# Substitutions in a minibinder against a bacterial ribonuclease HI family protein

The target was a bacterial ribonuclease HI family protein: MLRATARQLHQEKLPPPERKAPVAGRTVRVYSDGAARGNPGPAGAGAVLTDAAGNVIARLGRYLGKQTNNVAEYEGLLLGLKHARELGYREVEVRADSQLLIRQLKGEYAVRHAGLKPLHAEALRLLRGFDRYHLQHVPREENALADEMSNRAIDEEMA

The starting binder was: MYENMTPEEREEYEKLKDDKDANDLFEAGEWLIDELNKRMKTAGEEKRELAEKIKAETPKEFLKAARSGKKDKFFEFIDESLEQI

A model of the two together, with the target as the first chain:
Amino acid sequence: MLRATARQLHQEKLPPPERKAPVAGRTVRVYSDGAARGNPGPAGAGAVLTDAAGNVIARLGRYLGKQTNNVAEYEGLLLGLKHARELGYREVEVRADSQLLIRQLKGEYAVRHAGLKPLHAEALRLLRGFDRYHLQHVPREENALADEMSNRAIDEEMA
Amino acid sequence: MYENMTPEEREEYEKLKDDKDANDLFEAGEWLIDELNKRMKTAGEEKRELAEKIKAETPKEFLKAARSGKKDKFFEFIDESLEQI
Repeated sequence: MLRATARQLHQEKLPPPERKAPVAGRTVRVYSDGAARGNPGPAGAGAVLTDAAGNVIARLGRYLGKQTNNVAEYEGLLLGLKHARELGYREVEVRADSQLLIRQLKGEYAVRHAGLKPLHAEALRLLRGFDRYHLQHVPREENALADEMSNRAIDEEMA
Repeated sequence: MYENMTPEEREEYEKLKDDKDANDLFEAGEWLIDELNKRMKTAGEEKRELAEKIKAETPKEFLKAARSGKKDKFFEFIDESLEQI
């Protein structure tokens, strides 16, 4: 089974990637990240989906144009959550290395920036569509693949 | 946040602009300053003076956390600051 590539997910009108098997487990882990070269600057969204055993299910990336870091972080989360929903998972564990994002999603910090409010609202809408979700801040070392995907989206666009 | 930095602090920040951890902390600091401004719209003068002190200290705490890699210390500063207000 071939992996989905970041470029397949950039095109808004593409049909979903062909699924080869039904979802065996109901829990997916979504590692999400964003990168920007400058704040704002050329930015990328990244996400990696794994099963509970840590096997990689999907690696996703999307170039965002010029954006802030915080916007890129949210776009990485949206990229991963949308794919998890598309694949039919009912339970999600979000892992991100932005503590600000995690606290905002938990409702501990209000989202104030007008540009972030729609992204935050969409993230909550997607999360509430799962039967169960969990939000966890992780150290950057534990988010390396998602970080790679976000940076690769920028590097491939700017190469 | 940038507006609350001394020229020396701005110079140090410019060296960190592409550091992902520093950018995460910078965005959290920007969030704190905006949250303080929102709360101070209805606050008395004493709390406004405290908020101005916190806003001036926010870049210093950001840079300290970015240099040390101790991101949790900056979020502790944020939480303690909001408790004072």

All structures and outcomes here were computed from predictions of the binding interface, and none was measured.

Step 1. When introduced into the starting binder, aspartate 79 to tryptophan greatly impaired predicted binding. Asp79, on helix 4, had formed a salt bridge with the target's Arg103, whereas the variant could not be placed reliably on the target. Lost charge pairing, added bulk or both may have been responsible.

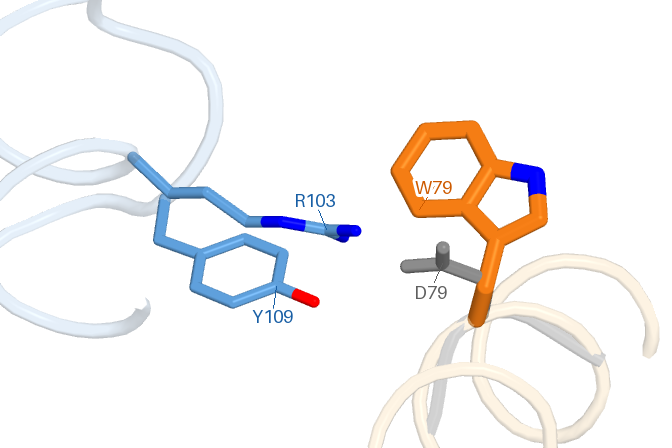
Aspartate 79 to tryptophan, overlaid on the earlier pose, with the old side chain in gray, the new one in orange and target residues Arg103 and Tyr109 in blue. Only one of the repeated predictions is pictured each time, with dashes for its possible hydrogen bonds; some don't hold up in repeat predictions, and the text doesn't count them.

Step 2. When we introduced lysine 20 to asparagine, what we saw was steady predicted binding. Lys20, on helix 2, had made salt bridges with the target's Asp33, Glu73 and Asp97, while asparagine rested against target Arg140. New hydrogen bonds from binder Asp24 and Glu27 to target Asn69 may have offset the loss. The starting design remained the current lead.

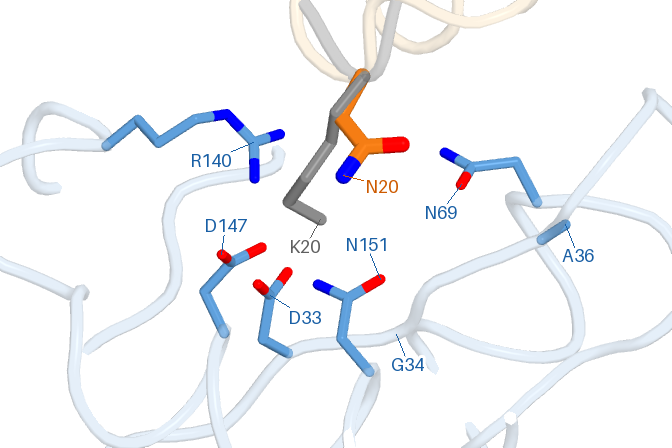
Lysine 20 to asparagine, with target residues including Asp33, Gly34, Asn69 and Arg140.

Step 3. After the binder underwent leucine 16 to tyrosine, its complex was predicted to form about as readily. Neither side chain kept a consistent contact with the target from this helix 1 position, which probably explains the indifference. Leucine stayed.

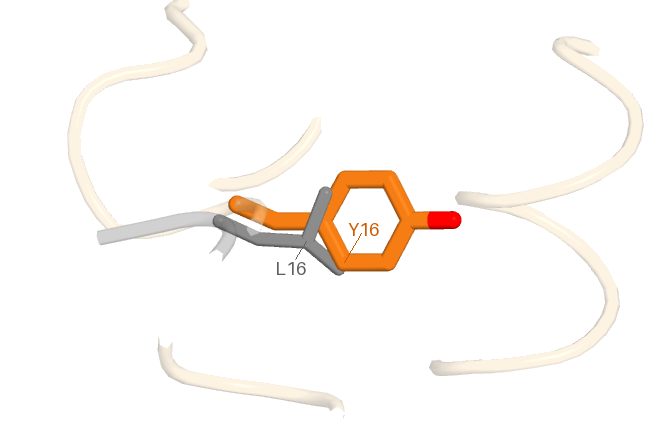
Leucine 16 to tyrosine, with the old binder overlaid on the new pose and no target residue close enough to draw.

Step 4. Introducing phenylalanine 75 to asparagine severely impaired modelled binding. From helix 4, the ring had lain against the target's Gln99, Leu100, Arg103 and Tyr109, and without it no dependable bound arrangement emerged. A small polar side chain was probably unable to cover that partly hydrophobic surface.

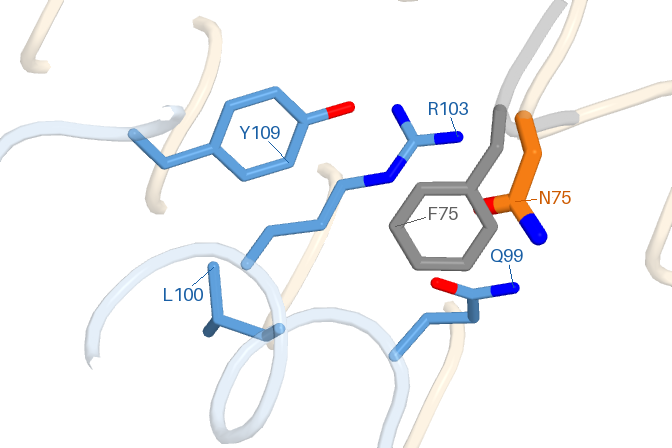
Phenylalanine 75 to asparagine, with target Gln99, Leu100, Arg103 and Tyr109.

Step 5. With tryptophan 31 to tyrosine, we saw tighter predicted binding. On helix 2, tryptophan had leaned on target Tyr109 and hydrogen bonded to the backbone of Ala110. Tyrosine preserved these contacts and also nestled against the target's Leu100 and Ala110, suggesting that the smaller ring fitted better. Elsewhere, binder Asp24 gained a hydrogen bond to target Asn69, while binder Asp34 lost its salt bridge to target Arg112. This variant became the current lead.

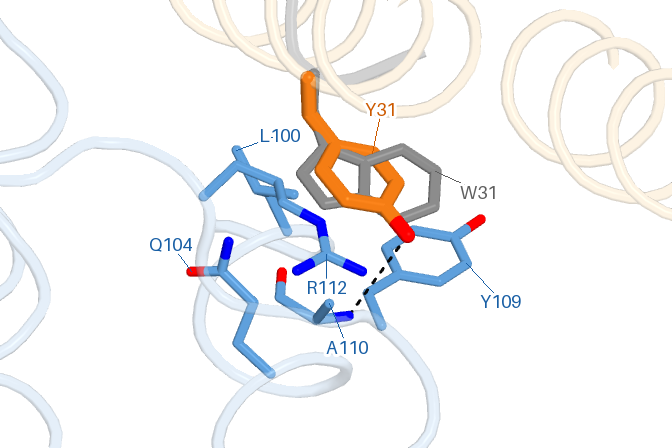
Tryptophan 31 to tyrosine, with target residues including Leu100, Tyr109 and Ala110.

Step 6. When the current lead underwent alanine 28 to leucine, its complex was expected to form far less readily. Ala28, on helix 2, had only grazed target Leu100, and the variant's position on the target was uncertain. There may have been too little room for a larger side chain.

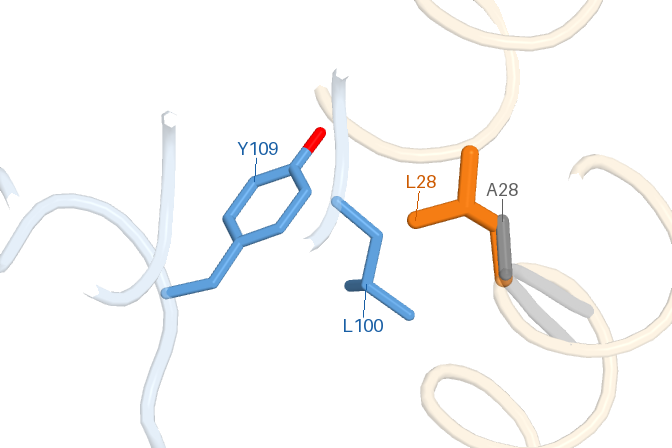
Alanine 28 to leucine, overlaid on the earlier pose, with target Leu100 and Tyr109.

Step 7. Placed in the current lead, phenylalanine 75 to tyrosine had essentially no effect on predicted binding. Both rings sat against the target's Gln99 and Tyr109, and tyrosine added a hydrogen bond to the backbone of Leu100. Taken with step 4, this suggested that the ring itself mattered most. Phenylalanine was retained.

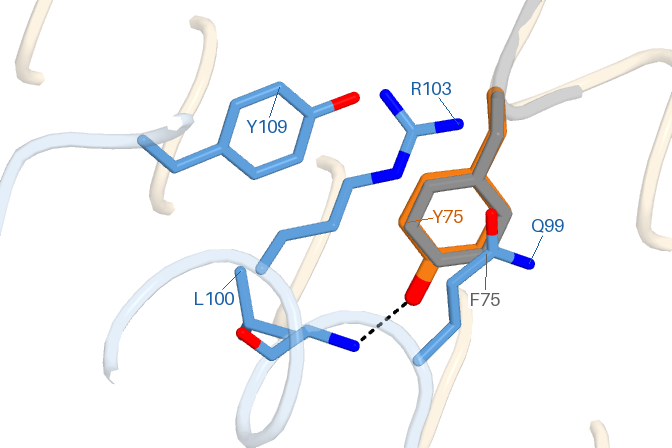
Phenylalanine 75 to tyrosine, with target Gln99, Leu100, Arg103 and Tyr109.

Step 8. On introducing glutamine 84 to asparagine, we saw computed binding hold steady. Neither amide, near the binder's end on helix 4, made lasting contact with the target, so length presumably mattered little. The substitution was not kept.

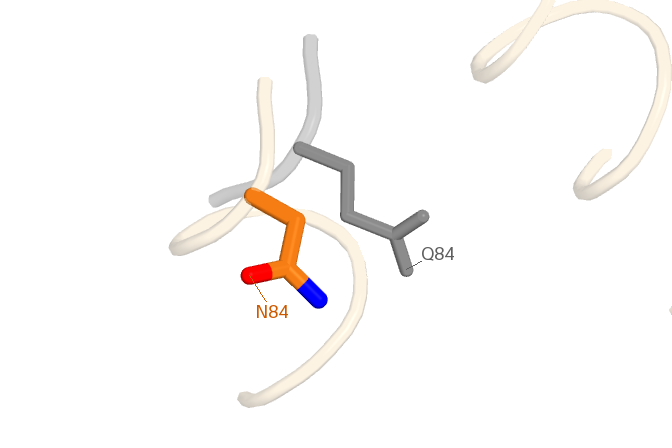
Glutamine 84 to asparagine, with no target residue near enough to show.

Step 9. Once the binder underwent glutamate 27 to aspartate, its complex was predicted to form more readily. Glu27, on helix 2, had hydrogen bonded to the target's Asn39 and the backbones of Asn69 and Asn70. Aspartate kept the bonds to Asn39 and Asn70 but engaged the side chain of Asn69, so its shorter reach seemed to suit this polar cluster. Binder Asp24 also gained a salt bridge to target Arg140, although binder Lys71 came close to that same positive charge. This became the current lead.

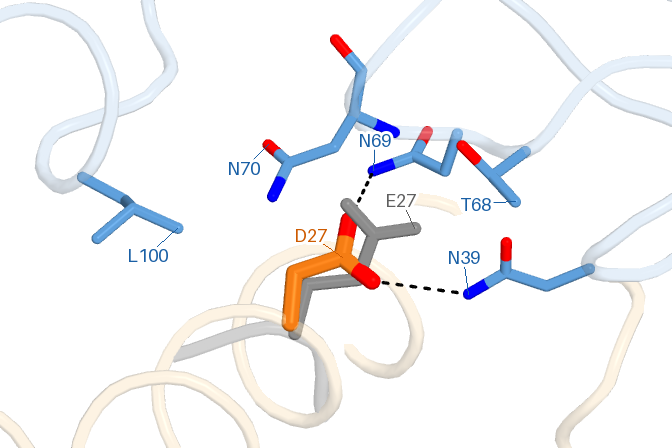
Glutamate 27 to aspartate, with target residues including Asn39, Asn69 and Asn70.

Step 10. When introduced into this binder, aspartate 34 to glutamate left predicted binding about the same. Both residues lay against target Arg112 from helix 2, and the longer glutamate also reached target His113. That extra contact brought no evident benefit, and aspartate stayed.

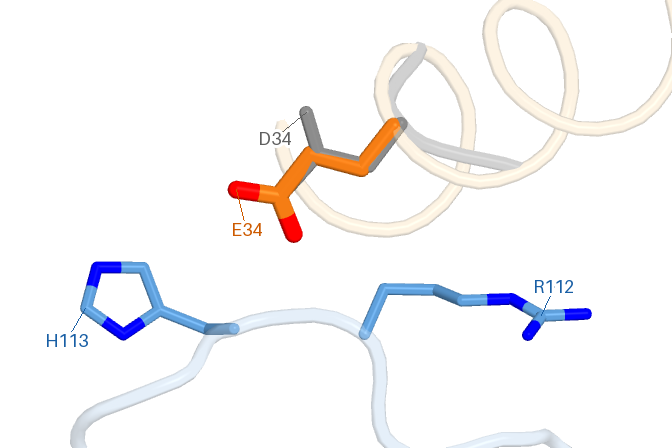
Aspartate 34 to glutamate, with target Arg112 and His113.

Step 11. With aspartate 72 to asparagine, what we saw was steady modelled binding. Either side chain merely brushed target Gln99 from helix 4, so the charge here appeared dispensable. Binder Lys71 no longer sat near target Arg140, but the current lead was unchanged.

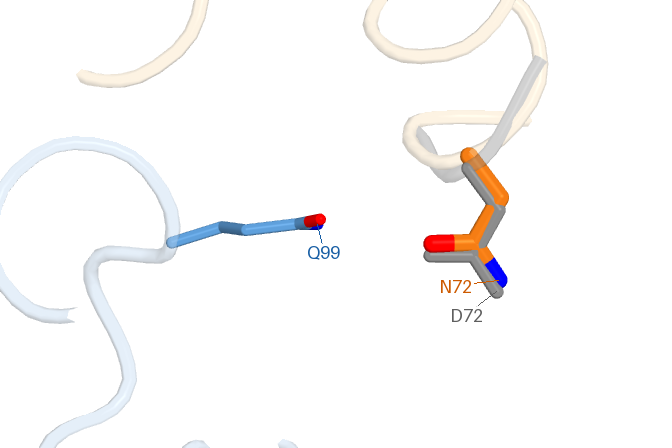
Aspartate 72 to asparagine, with target Gln99.

Step 12. After the binder underwent lysine 38 to glutamate, its complex was expected to form more readily. Lys38, on helix 2, had held a positive charge against the target's equally positive Arg112. Glutamate kept the contact without forming a salt bridge, so relief of repulsion was the likely gain. Near target Arg140, binder Asp24 lost its salt bridge and binder Lys71 its unfavorable closeness. The variant became the current lead.

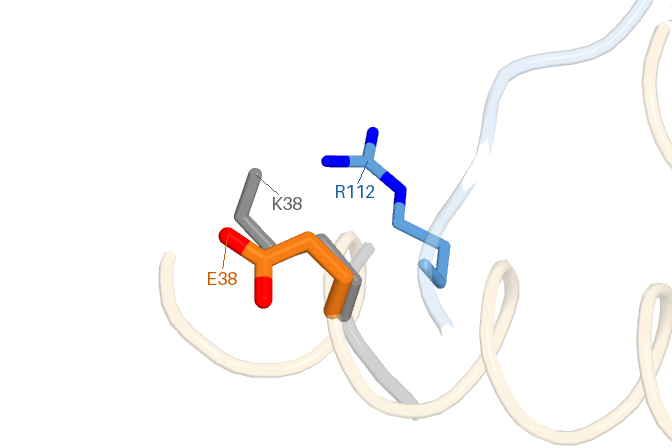
Lysine 38 to glutamate, with target Arg112.

Step 13. Introduced next, glutamate 35 to glutamine sharply impaired predicted binding. Glu35, on helix 2, had formed a salt bridge with target Arg112, but glutamine only skimmed that residue and target Ala110. Binder Asp34 also lost contact with the arginine. Since glutamine is nearly the same size as glutamate, the missing charge was the probable cause.

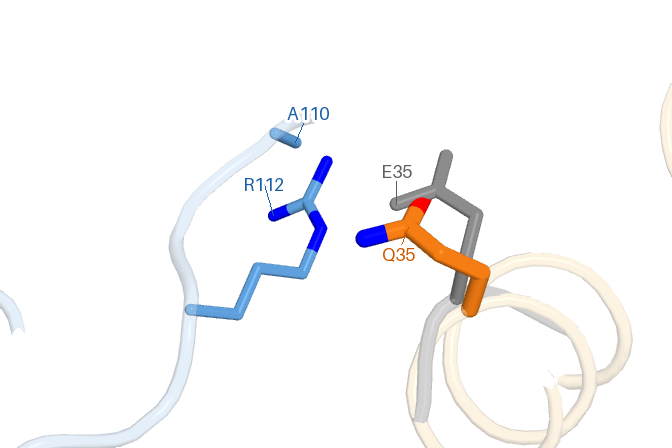
Glutamate 35 to glutamine, with target Ala110 and Arg112.

Step 14. When we introduced aspartate 27 to glutamate, we saw looser predicted binding. Glutamate still hydrogen bonded to the target's Asn39, Asn69 and Asn70, but binder Asn23 no longer rested against Asn39 and Asn69. As in step 9, the shorter acid appeared to fit this patch better, and it was retained.

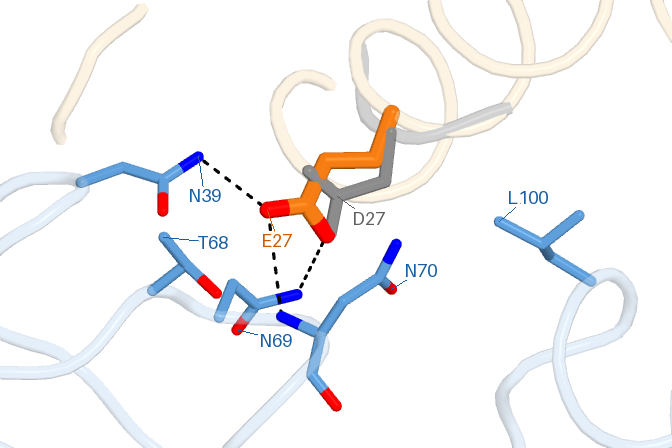
Aspartate 27 to glutamate, with target residues including Asn39, Asn69 and Asn70.

Step 15. When the binder underwent aspartate 79 to isoleucine, its complex was predicted to form far less readily. Aspartate's salt bridge to target Arg103 and hydrogen bond to target Tyr109 gave way to glancing contacts. Binder Tyr31 also lost its hydrogen bond to target Ala110, and binder Ile78 its contact with Tyr109. Together with step 1, this pointed to a need for aspartate's polar interactions.

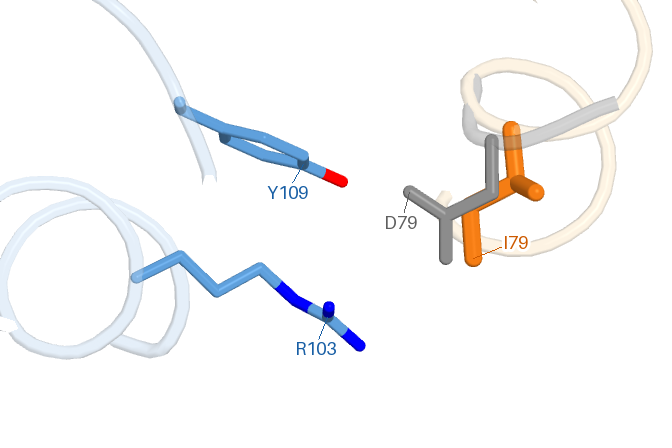
Aspartate 79 to isoleucine, with target Arg103 and Tyr109.

Step 16. In the current lead, isoleucine 78 to threonine had no appreciable effect on computed binding. Ile78, on helix 4, had pressed against target Tyr109, which the smaller threonine scarcely reached. That contact seemed to contribute little by itself, and isoleucine stayed.

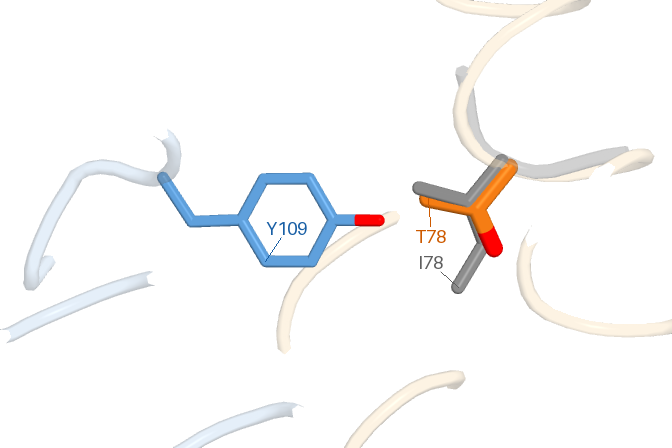
Isoleucine 78 to threonine, with target Tyr109.

Step 17. With alanine 28 to methionine, we saw much looser predicted binding. Where alanine had hardly met target Leu100, methionine settled against both it and target Tyr109, but binder Phe75 and Ile78 lost their contact with Tyr109. As with leucine in step 6, extra bulk probably crowded the interface.

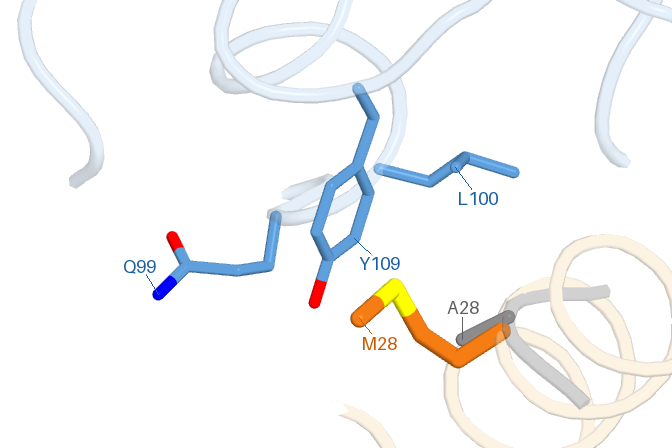
Alanine 28 to methionine, with target Gln99, Leu100 and Tyr109.

The best design overall came from step 12 and combined tryptophan 31 to tyrosine, glutamate 27 to aspartate and lysine 38 to glutamate. It was predicted to bind far better than the start, with a confidently modelled interface.

Its sequence was: MYENMTPEEREEYEKLKDDKDANDLFDAGEYLIDELNERMKTAGEEKRELAEKIKAETPKEFLKAARSGKKDKFFEFIDESLEQI

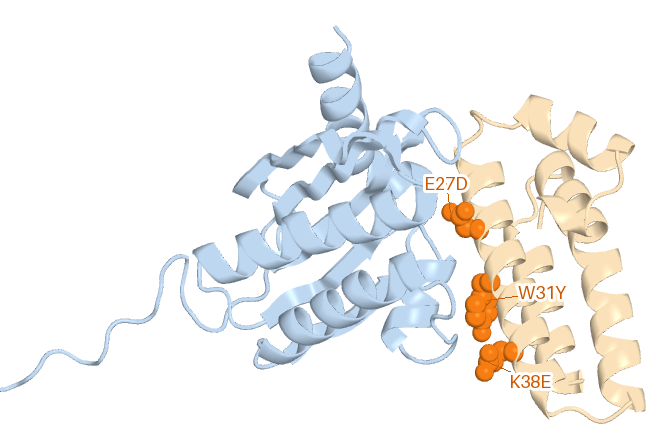
The whole final complex, with the target in pale blue, the binder in pale orange and side chains that differ from the start as orange spheres.

Against this target, the predictions favored an interface carried by binder helices 2 and 4. The surface around target Leu100 and Tyr109 suited aromatic rings, with tyrosine preferred over tryptophan at binder position 31 and either phenylalanine or tyrosine at 75, alongside a small alanine at 28. The target's arginines suited acidic partners: Asp79 for Arg103, and Glu35 and Glu38 for Arg112. Its cluster of Asn39, Asn69 and Asn70 preferred the short aspartate at binder position 27.

Binder positions 16, 20, 34, 72, 78 and 84 each tolerated the substitution tried, even where salt bridges were lost. The predictions argued against bulk at 28, a small polar residue at 75, hydrophobic residues at 79, a neutral amide at 35 and a positive charge at 38 beside the target's Arg112.